# Editing a minibinder against PH0828

The target was PH0828, a putative gamma-glutamylcyclotransferase from archaea.

Target sequence: MSYKEKSVRIAVYGTLRKGKPLHWYLKGAKFLGEDWIEGYQLYFEYLPYAVKGKGKLKVEVYEVDKETFERINEIEIGTGYRLVEVSTKFGKAFLWEWGSKPRGKRIKSGDFDEIR

Starting binder, 67 residues: NNVVGDPELVEAIKKEIEEGKESLKSLKEELDEHKSKRIKNIIKRHIKFLEDMLKEAEKELEEALQQ

The predicted pose of the binder on its target:
Amino acid sequence: MSYKEKSVRIAVYGTLRKGKPLHWYLKGAKFLGEDWIEGYQLYFEYLPYAVKGKGKLKVEVYEVDKETFERINEIEIGTGYRLVEVSTKFGKAFLWEWGSKPRGKRIKSGDFDEIR
Amino acid sequence: NNVVGDPELVEAIKKEIEEGKESLKSLKEELDEHKSKRIKNIIKRHIKFLEDMLKEAEKELEEALQQ
Repeated sequence: MSYKEKSVRIAVYGTLRKGKPLHWYLKGAKFLGEDWIEGYQLYFEYLPYAVKGKGKLKVEVYEVDKETFERINEIEIGTGYRLVEVSTKFGKAFLWEWGSKPRGKRIKSGDFDEIR
Repeated sequence: NNVVGDPELVEAIKKEIEEGKESLKSLKEELDEHKSKRIKNIIKRHIKFLEDMLKEAEKELEEALQQ
């Protein structure tokens, strides 16, 4: 029997995306689809950084179990991101934004698929 | 005839472990190549996380073989 609280919706824009180096962390997740969200600019310096600003950001939206969410959250917070909630066409989802000064060069398209 | 363990499940877990070990090797090589303390610390956190996930996957494999 599944409980609603055992499924967490997340929106990922960087290394957790399909074909990216850390996608393995999402093994077992349910892929809901792609979306573009407003209000973010994407920067890149070894890691991608979504920073609030005028722009759009390509995301992939997944449902993950609570353990997976907590593992990702721990490592993302430890790296320096902060957890926020955003609206997607699949509903509200958690996203790890960069709350500090942008790092690296801007990816004007907002789509991390341009990197590799 | 039932075989101890589900062969398809066992092979799937083995493949996941192999892929995880390959990723871990790649991260360790990257750690040796970088000079930035900030980047090295980020890589070390991912190495630790992946090592923990691999330990869990190894336990899942052991349990699947005992079913």

All structures and outcomes below were predicted by computer, and none was measured experimentally.

## 1. R38Q + R45Y + F49W

All three edits lay in the binder's second helix. R38 sat near the target's like-charged R103, R45 grazed target I75, G78 and T79, and F49 rested against target Y25, R71 and I75.

The variant underperformed the starting design in silico, so the start remained the incumbent, the best design so far. No reliable binding pose emerged. The larger aromatic rings may have crowded the surface around target I75, although no single edit could be blamed.

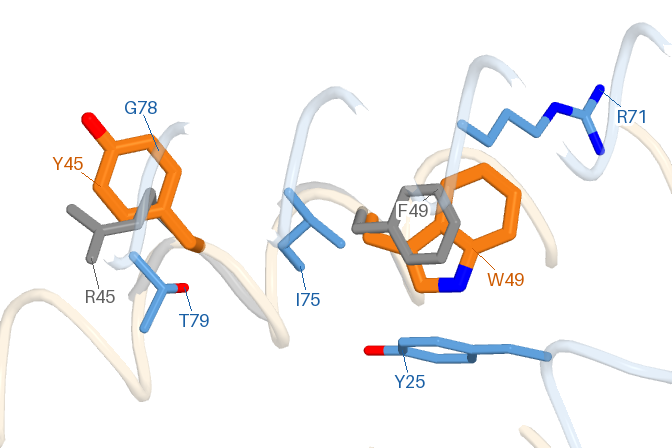
F49W and R45Y laid onto the earlier design's pose, with old side chains in gray, new ones in orange and target Y25, R71, I75, G78 and T79 in blue. Here and below, any dashes link polar atoms that lie close in one sampled model; only those that persist from model to model count as bonds in the text.

## 2. R38L + H46V + F49V

Binder R38 and F49 were changed again, now together with H46. This second-helix histidine lay against target L22, Y25 and I75 and hydrogen-bonded to Y25.

In silico, the combination underperformed and was discarded. Its placement on the target was uncertain. Valine is short, favors helices poorly and has no side-chain hydrogen-bonding group, so it may have been a poor substitute for either ring.

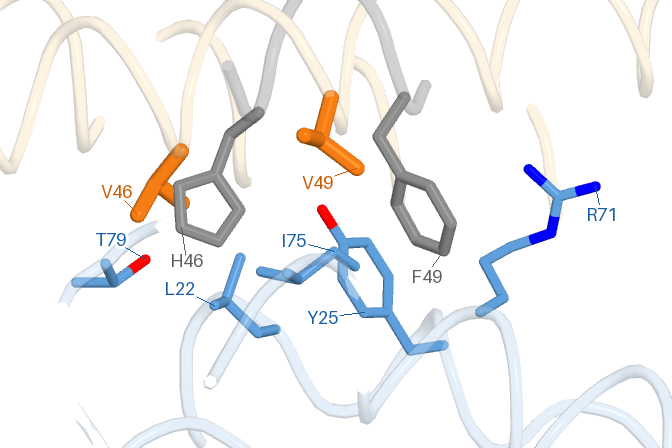
H46V and F49V beside target L22, Y25, R71, I75 and T79.

## 3. E16Y + G20I + E30M

In the binder's first helix, E16 formed a salt bridge with target K27, G20 brushed target W24, and E30 leaned on target Y46 and hydrogen-bonded to it.

The incumbent outperformed this variant in silico. Without a dependable pose, the cause stayed open: removing the glutamates may have cost polar interactions, or isoleucine may not have fitted where glycine had left room.

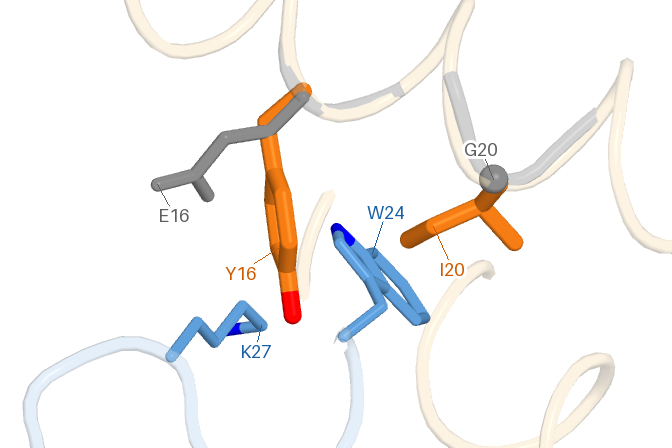
E16Y and G20I laid onto the earlier design's pose, near target W24 and K27.

## 4. V3P + E30F + H34Q

Binder V3, in a loop, had no lasting contact with the target. First-helix E30 and loop residue H34 both touched target Y46.

The variant matched the incumbent in silico and was not adopted. Q34 still touched target Y46, while P3 and F30 made no consistent contact. The hydrogen bond from E30 therefore appeared dispensable.

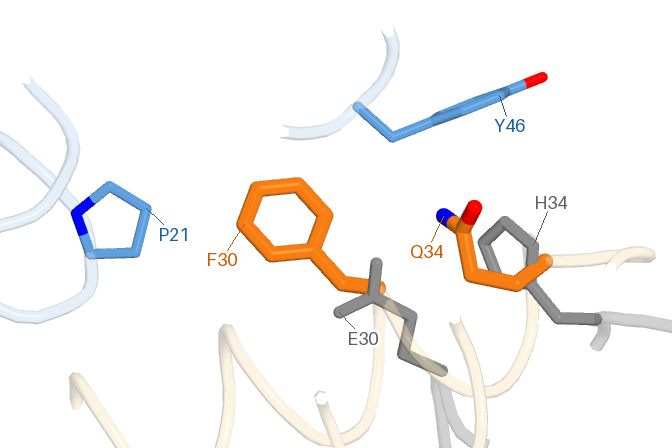
E30F and H34Q with target P21 and Y46.

## 5. E30L + H46D

Both replaced residues hydrogen-bonded to tyrosines: binder E30 to target Y46, and binder H46 to target Y25.

This pair underperformed in silico and was dropped. It gave no trustworthy pose. Because losing E30 had been tolerated in variant 4, H46D was the likelier cause. Aspartate would bring a negative charge against target L22 and I75, where shielding it from water would be costly.

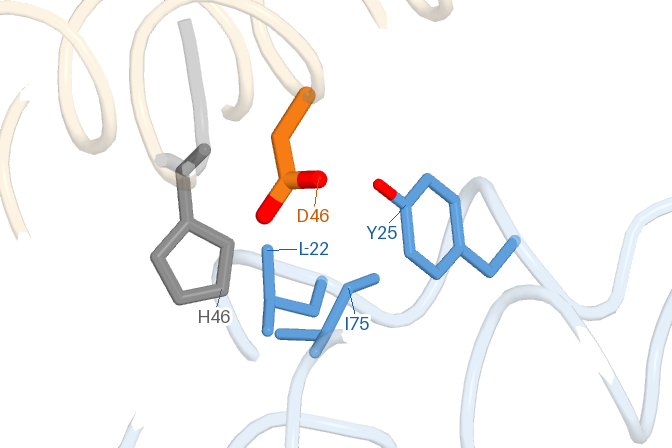
H46D among target L22, Y25 and I75.

## 6. I39M

Binder I39, early in the second helix, rested on target Y46.

Methionine performed about as well in silico, and the incumbent stayed. M39 reached target L47 as well as Y46, plausibly because its side chain is longer and more flexible, but the added contact brought no evident benefit.

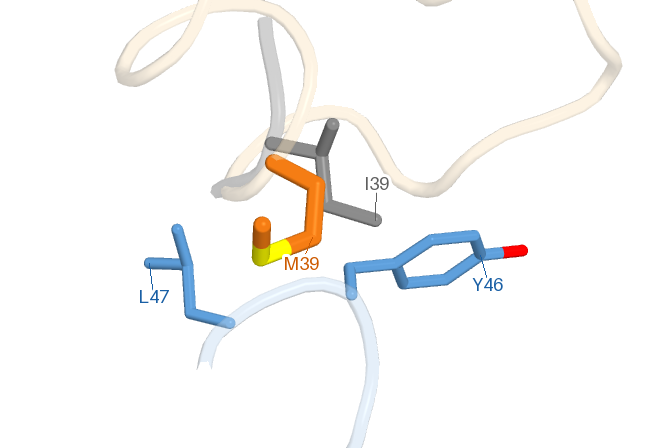
I39M next to target Y46 and L47.

## 7. S26M

Binder S26, in the first helix, made no persistent contact with the target.

The variant outperformed the starting design by a wide margin in silico and became the incumbent. M26 settled against target P21, and binder M53 gained a contact with target R71. A long, nonpolar side chain could probably reach a proline ring that serine could not, and may have adjusted how the whole binder sat.

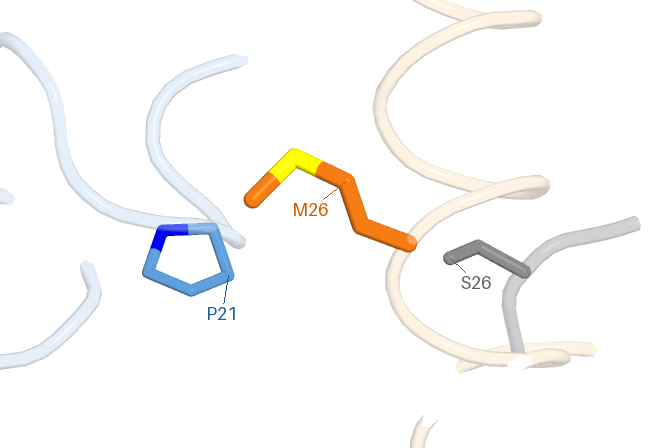
S26M with target P21.

## 8. R45T + M53Q

In the new incumbent's second helix, R45 touched target I75 and G78 and hydrogen-bonded to the I75 backbone. Binder M53 lay among target W24, Y25, K27 and R71.

In silico, the variant underperformed heavily and was rejected. No convincing pose was found. Glutamine is close to methionine in size, but its polar amide probably suited the target's aromatic rings less well. Shortening R45 could also have contributed.

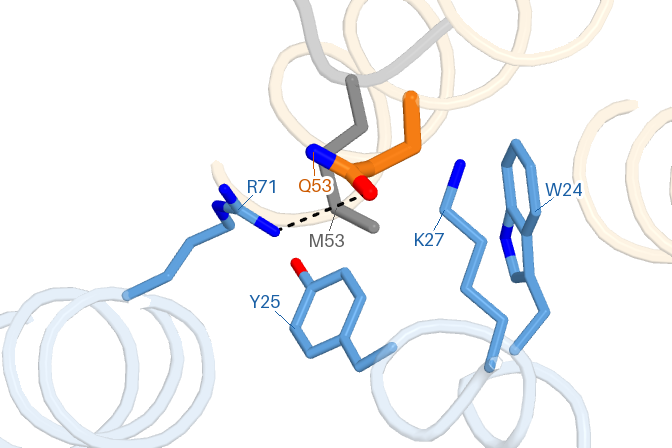
M53Q among target W24, Y25, K27 and R71.

## 9. L50Y + M53Y + L54M

These three second-helix residues all touched target W24. Binder L50 also met target Y25, while M53 extended to target Y25, K27 and R71.

The incumbent far outperformed the variant in silico. The edited binder could not be placed with confidence. Two bulky tyrosines, each with a hydroxyl needing a partner, may have overfilled this patch.

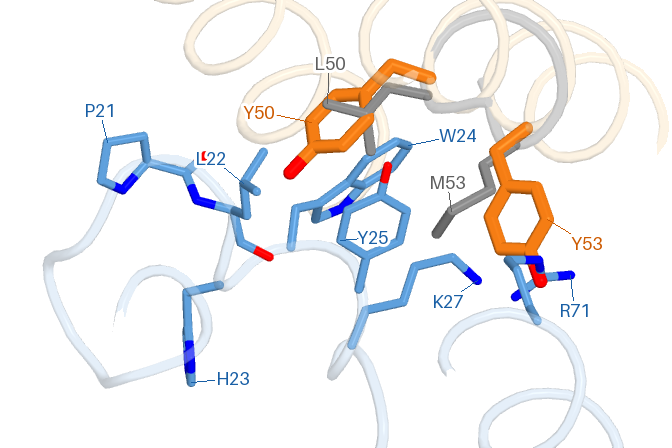
L50Y and M53Y laid onto the earlier design's pose, with target residues including L22, W24, Y25, K27 and R71.

## 10. H34Q

The binder loop residue H34, which touched target Y46, was now edited alone.

The result was level with the incumbent in silico, and the edit was not kept. Q34 preserved the contact, as in variant 4, suggesting that this site did not require a histidine ring.

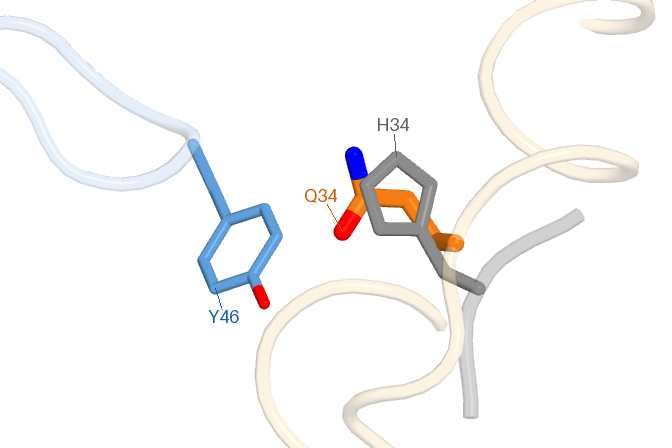
H34Q beside target Y46.

## 11. E16T

In the incumbent, first-helix E16 hydrogen-bonded to target W24 through both backbone and side chain.

This single edit underperformed by a large margin in silico and was discarded. The pose became uncertain. Threonine probably lacked the reach and charge to replace glutamate near target W24 and K27, and its branched side chain may also have unsettled the helix. The loss of E16 might likewise have hurt variant 3.

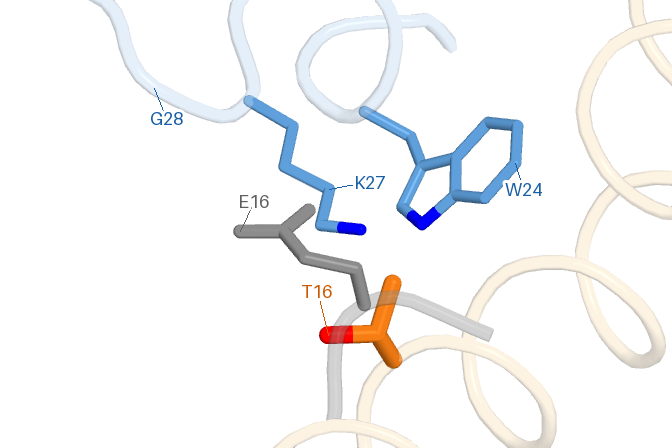
E16T near target W24, K27 and G28.

## 12. I42L + R45K + L54F

Along the binder's second helix, I42 touched target L47 and T79, R45 engaged target I75 and G78, and L54 lay on target W24.

The variant underperformed in silico, leaving the incumbent in place. L42 and F54 kept the same partners, but K45 had no steady contact. Binder E16 gained a salt bridge to target K27, and binder L27 met target P21. Meanwhile, binder R38 and F49 lost their contacts with target R103 and E74, respectively. Lysine's failure to reproduce arginine's hydrogen bond to the I75 backbone was one possible cause among these shifts.

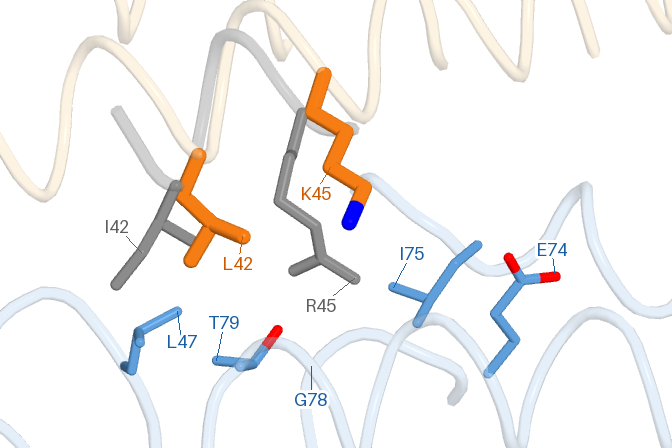
I42L and R45K with target L47, E74, I75, G78 and T79.

## 13. L50F + A57T

Binder L50 sat against target W24 and Y25, while A57, farther along the second helix, had no stable partner on the target.

Together the edits outperformed the incumbent in silico, and both were carried forward. F50 reached target L22 as well as W24 and Y25, and T57 hydrogen-bonded to target K27. Broader nonpolar packing, the new bond or both may have helped. Unlike the tyrosine in variant 9, F50 had no hydroxyl to bury and still had M53 as a neighbor.

Some contacts disappeared: binder S23 lost a hydrogen bond to the backbone of target P21, M26 no longer lay on that proline, and binder R38 stopped packing against target R103.

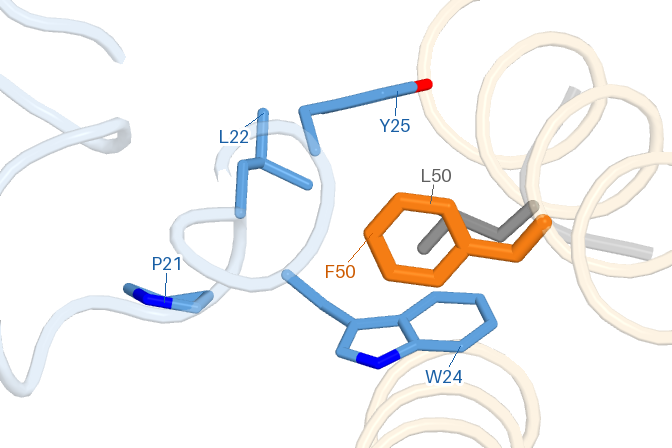
L50F beside target P21, L22, W24 and Y25.

## 14. L24I + I39M + F49I

Binder L24, in the first helix, had no regular target contact. In the second helix, I39 touched target Y46, and F49 spread over target Y25, R71, E74 and I75.

In silico, this variant outperformed the incumbent and replaced it. I24 still had no steady partner, M39 added target L47, and I49 kept only target Y25 and I75. Binder R38 was no longer close to target R103, and binder I42 lost touch with target T79.

A smaller residue at position 49 may have let the helix sit better, and separating the arginines may have eased repulsion. I39M alone had been neutral in an earlier design, and the contacts did not establish which edit mattered here.

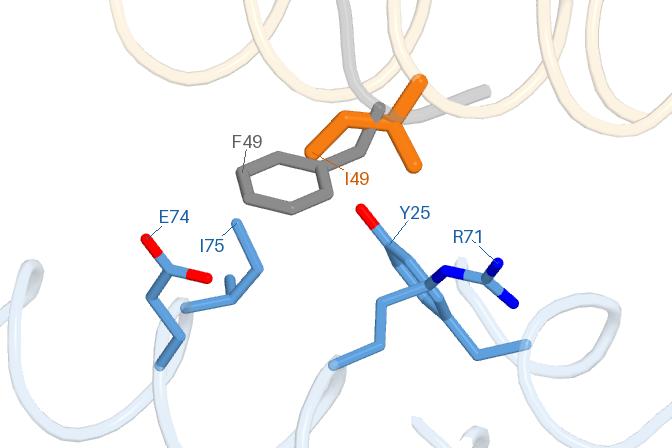
F49I with target Y25, R71, E74 and I75.

## 15. R45M + L54M + E56Q

By this stage, second-helix R45 touched only target I75, without its earlier hydrogen bond. Binder L54 lay on target W24, and E56 had no consistent contact.

The variant roughly tied with the incumbent in silico and was not retained. M45 and M54 kept the same partners, and Q56 found none. Methionine apparently could stand in for both leucine and the nonpolar stem of arginine.

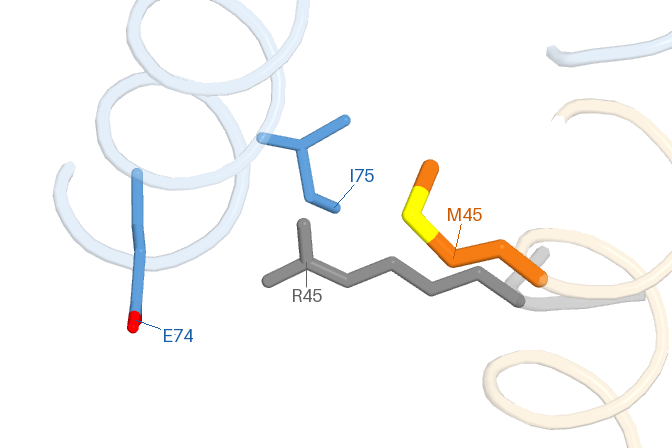
R45M near target E74 and I75.

## 16. H46Q + F50L

Binder H46 still lay against target L22, Y25 and I75, with its hydrogen bond to Y25. Binder F50, here returned to leucine, covered target L22, W24 and Y25.

The pair greatly underperformed in silico and was rejected. Q46 packed against target L22 alone, with a backbone hydrogen bond to Y25, and L50 lost target L22. Removing both rings probably loosened the center of the interface, although their separate effects were not resolved.

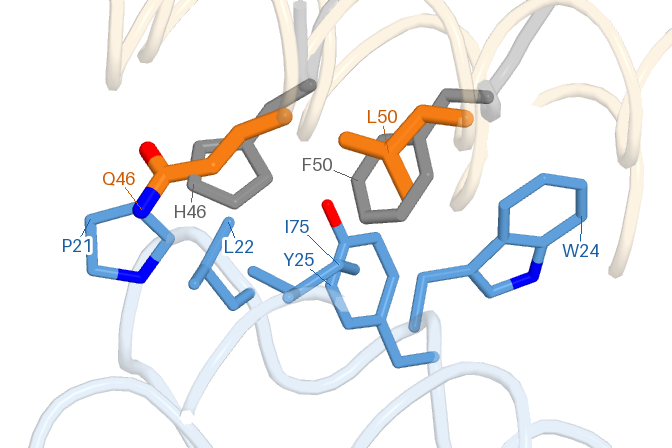
H46Q and F50L with target P21, L22, W24, Y25 and I75.

## The final design and what the target wants

Variant 14 was the best overall. It carried L24I + S26M + I39M + F49I + L50F + A57T and far outperformed the starting design in silico, with a confidently predicted interface.

Final binder: NNVVGDPELVEAIKKEIEEGKESIKMLKEELDEHKSKRMKNIIKRHIKIFEDMLKETEKELEEALQQ

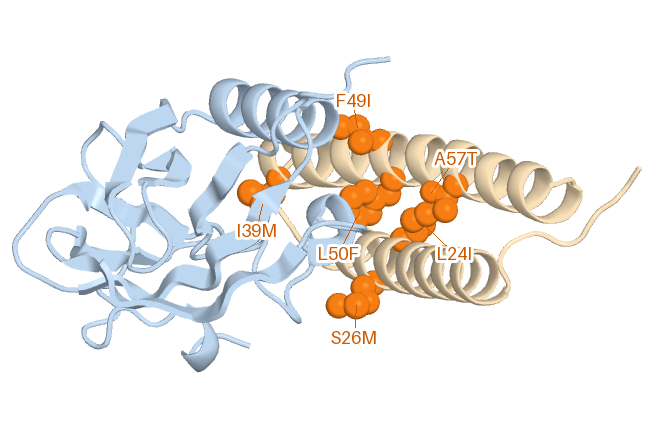
The final complex, with the target in pale blue, the binder in pale orange and side chains that differ from the start as orange spheres.

The predictions favored a largely nonpolar face on the binder's second helix, laid over target L22, W24, Y25 and I75. Its center combined a histidine at 46 that both packed and hydrogen-bonded, a compact isoleucine at 49, a phenylalanine at 50 and a flexible methionine at 53. Hydrogen bonds from binder E16 to target W24 and from binder T57 to target K27 accompanied this packing. Methionine at 26 gave the only large gain traced to a single edit, although its contact with target P21 did not persist.

Binder positions 30 and 34 appeared tolerant, and 39, 45 and 54 accepted methionine. The predictions argued most directly against replacing E16 with threonine. On the less direct evidence of combined edits, they also favored keeping H46, avoiding glutamine or tyrosine at 53, and not crowding positions 45 and 49 with larger aromatic rings.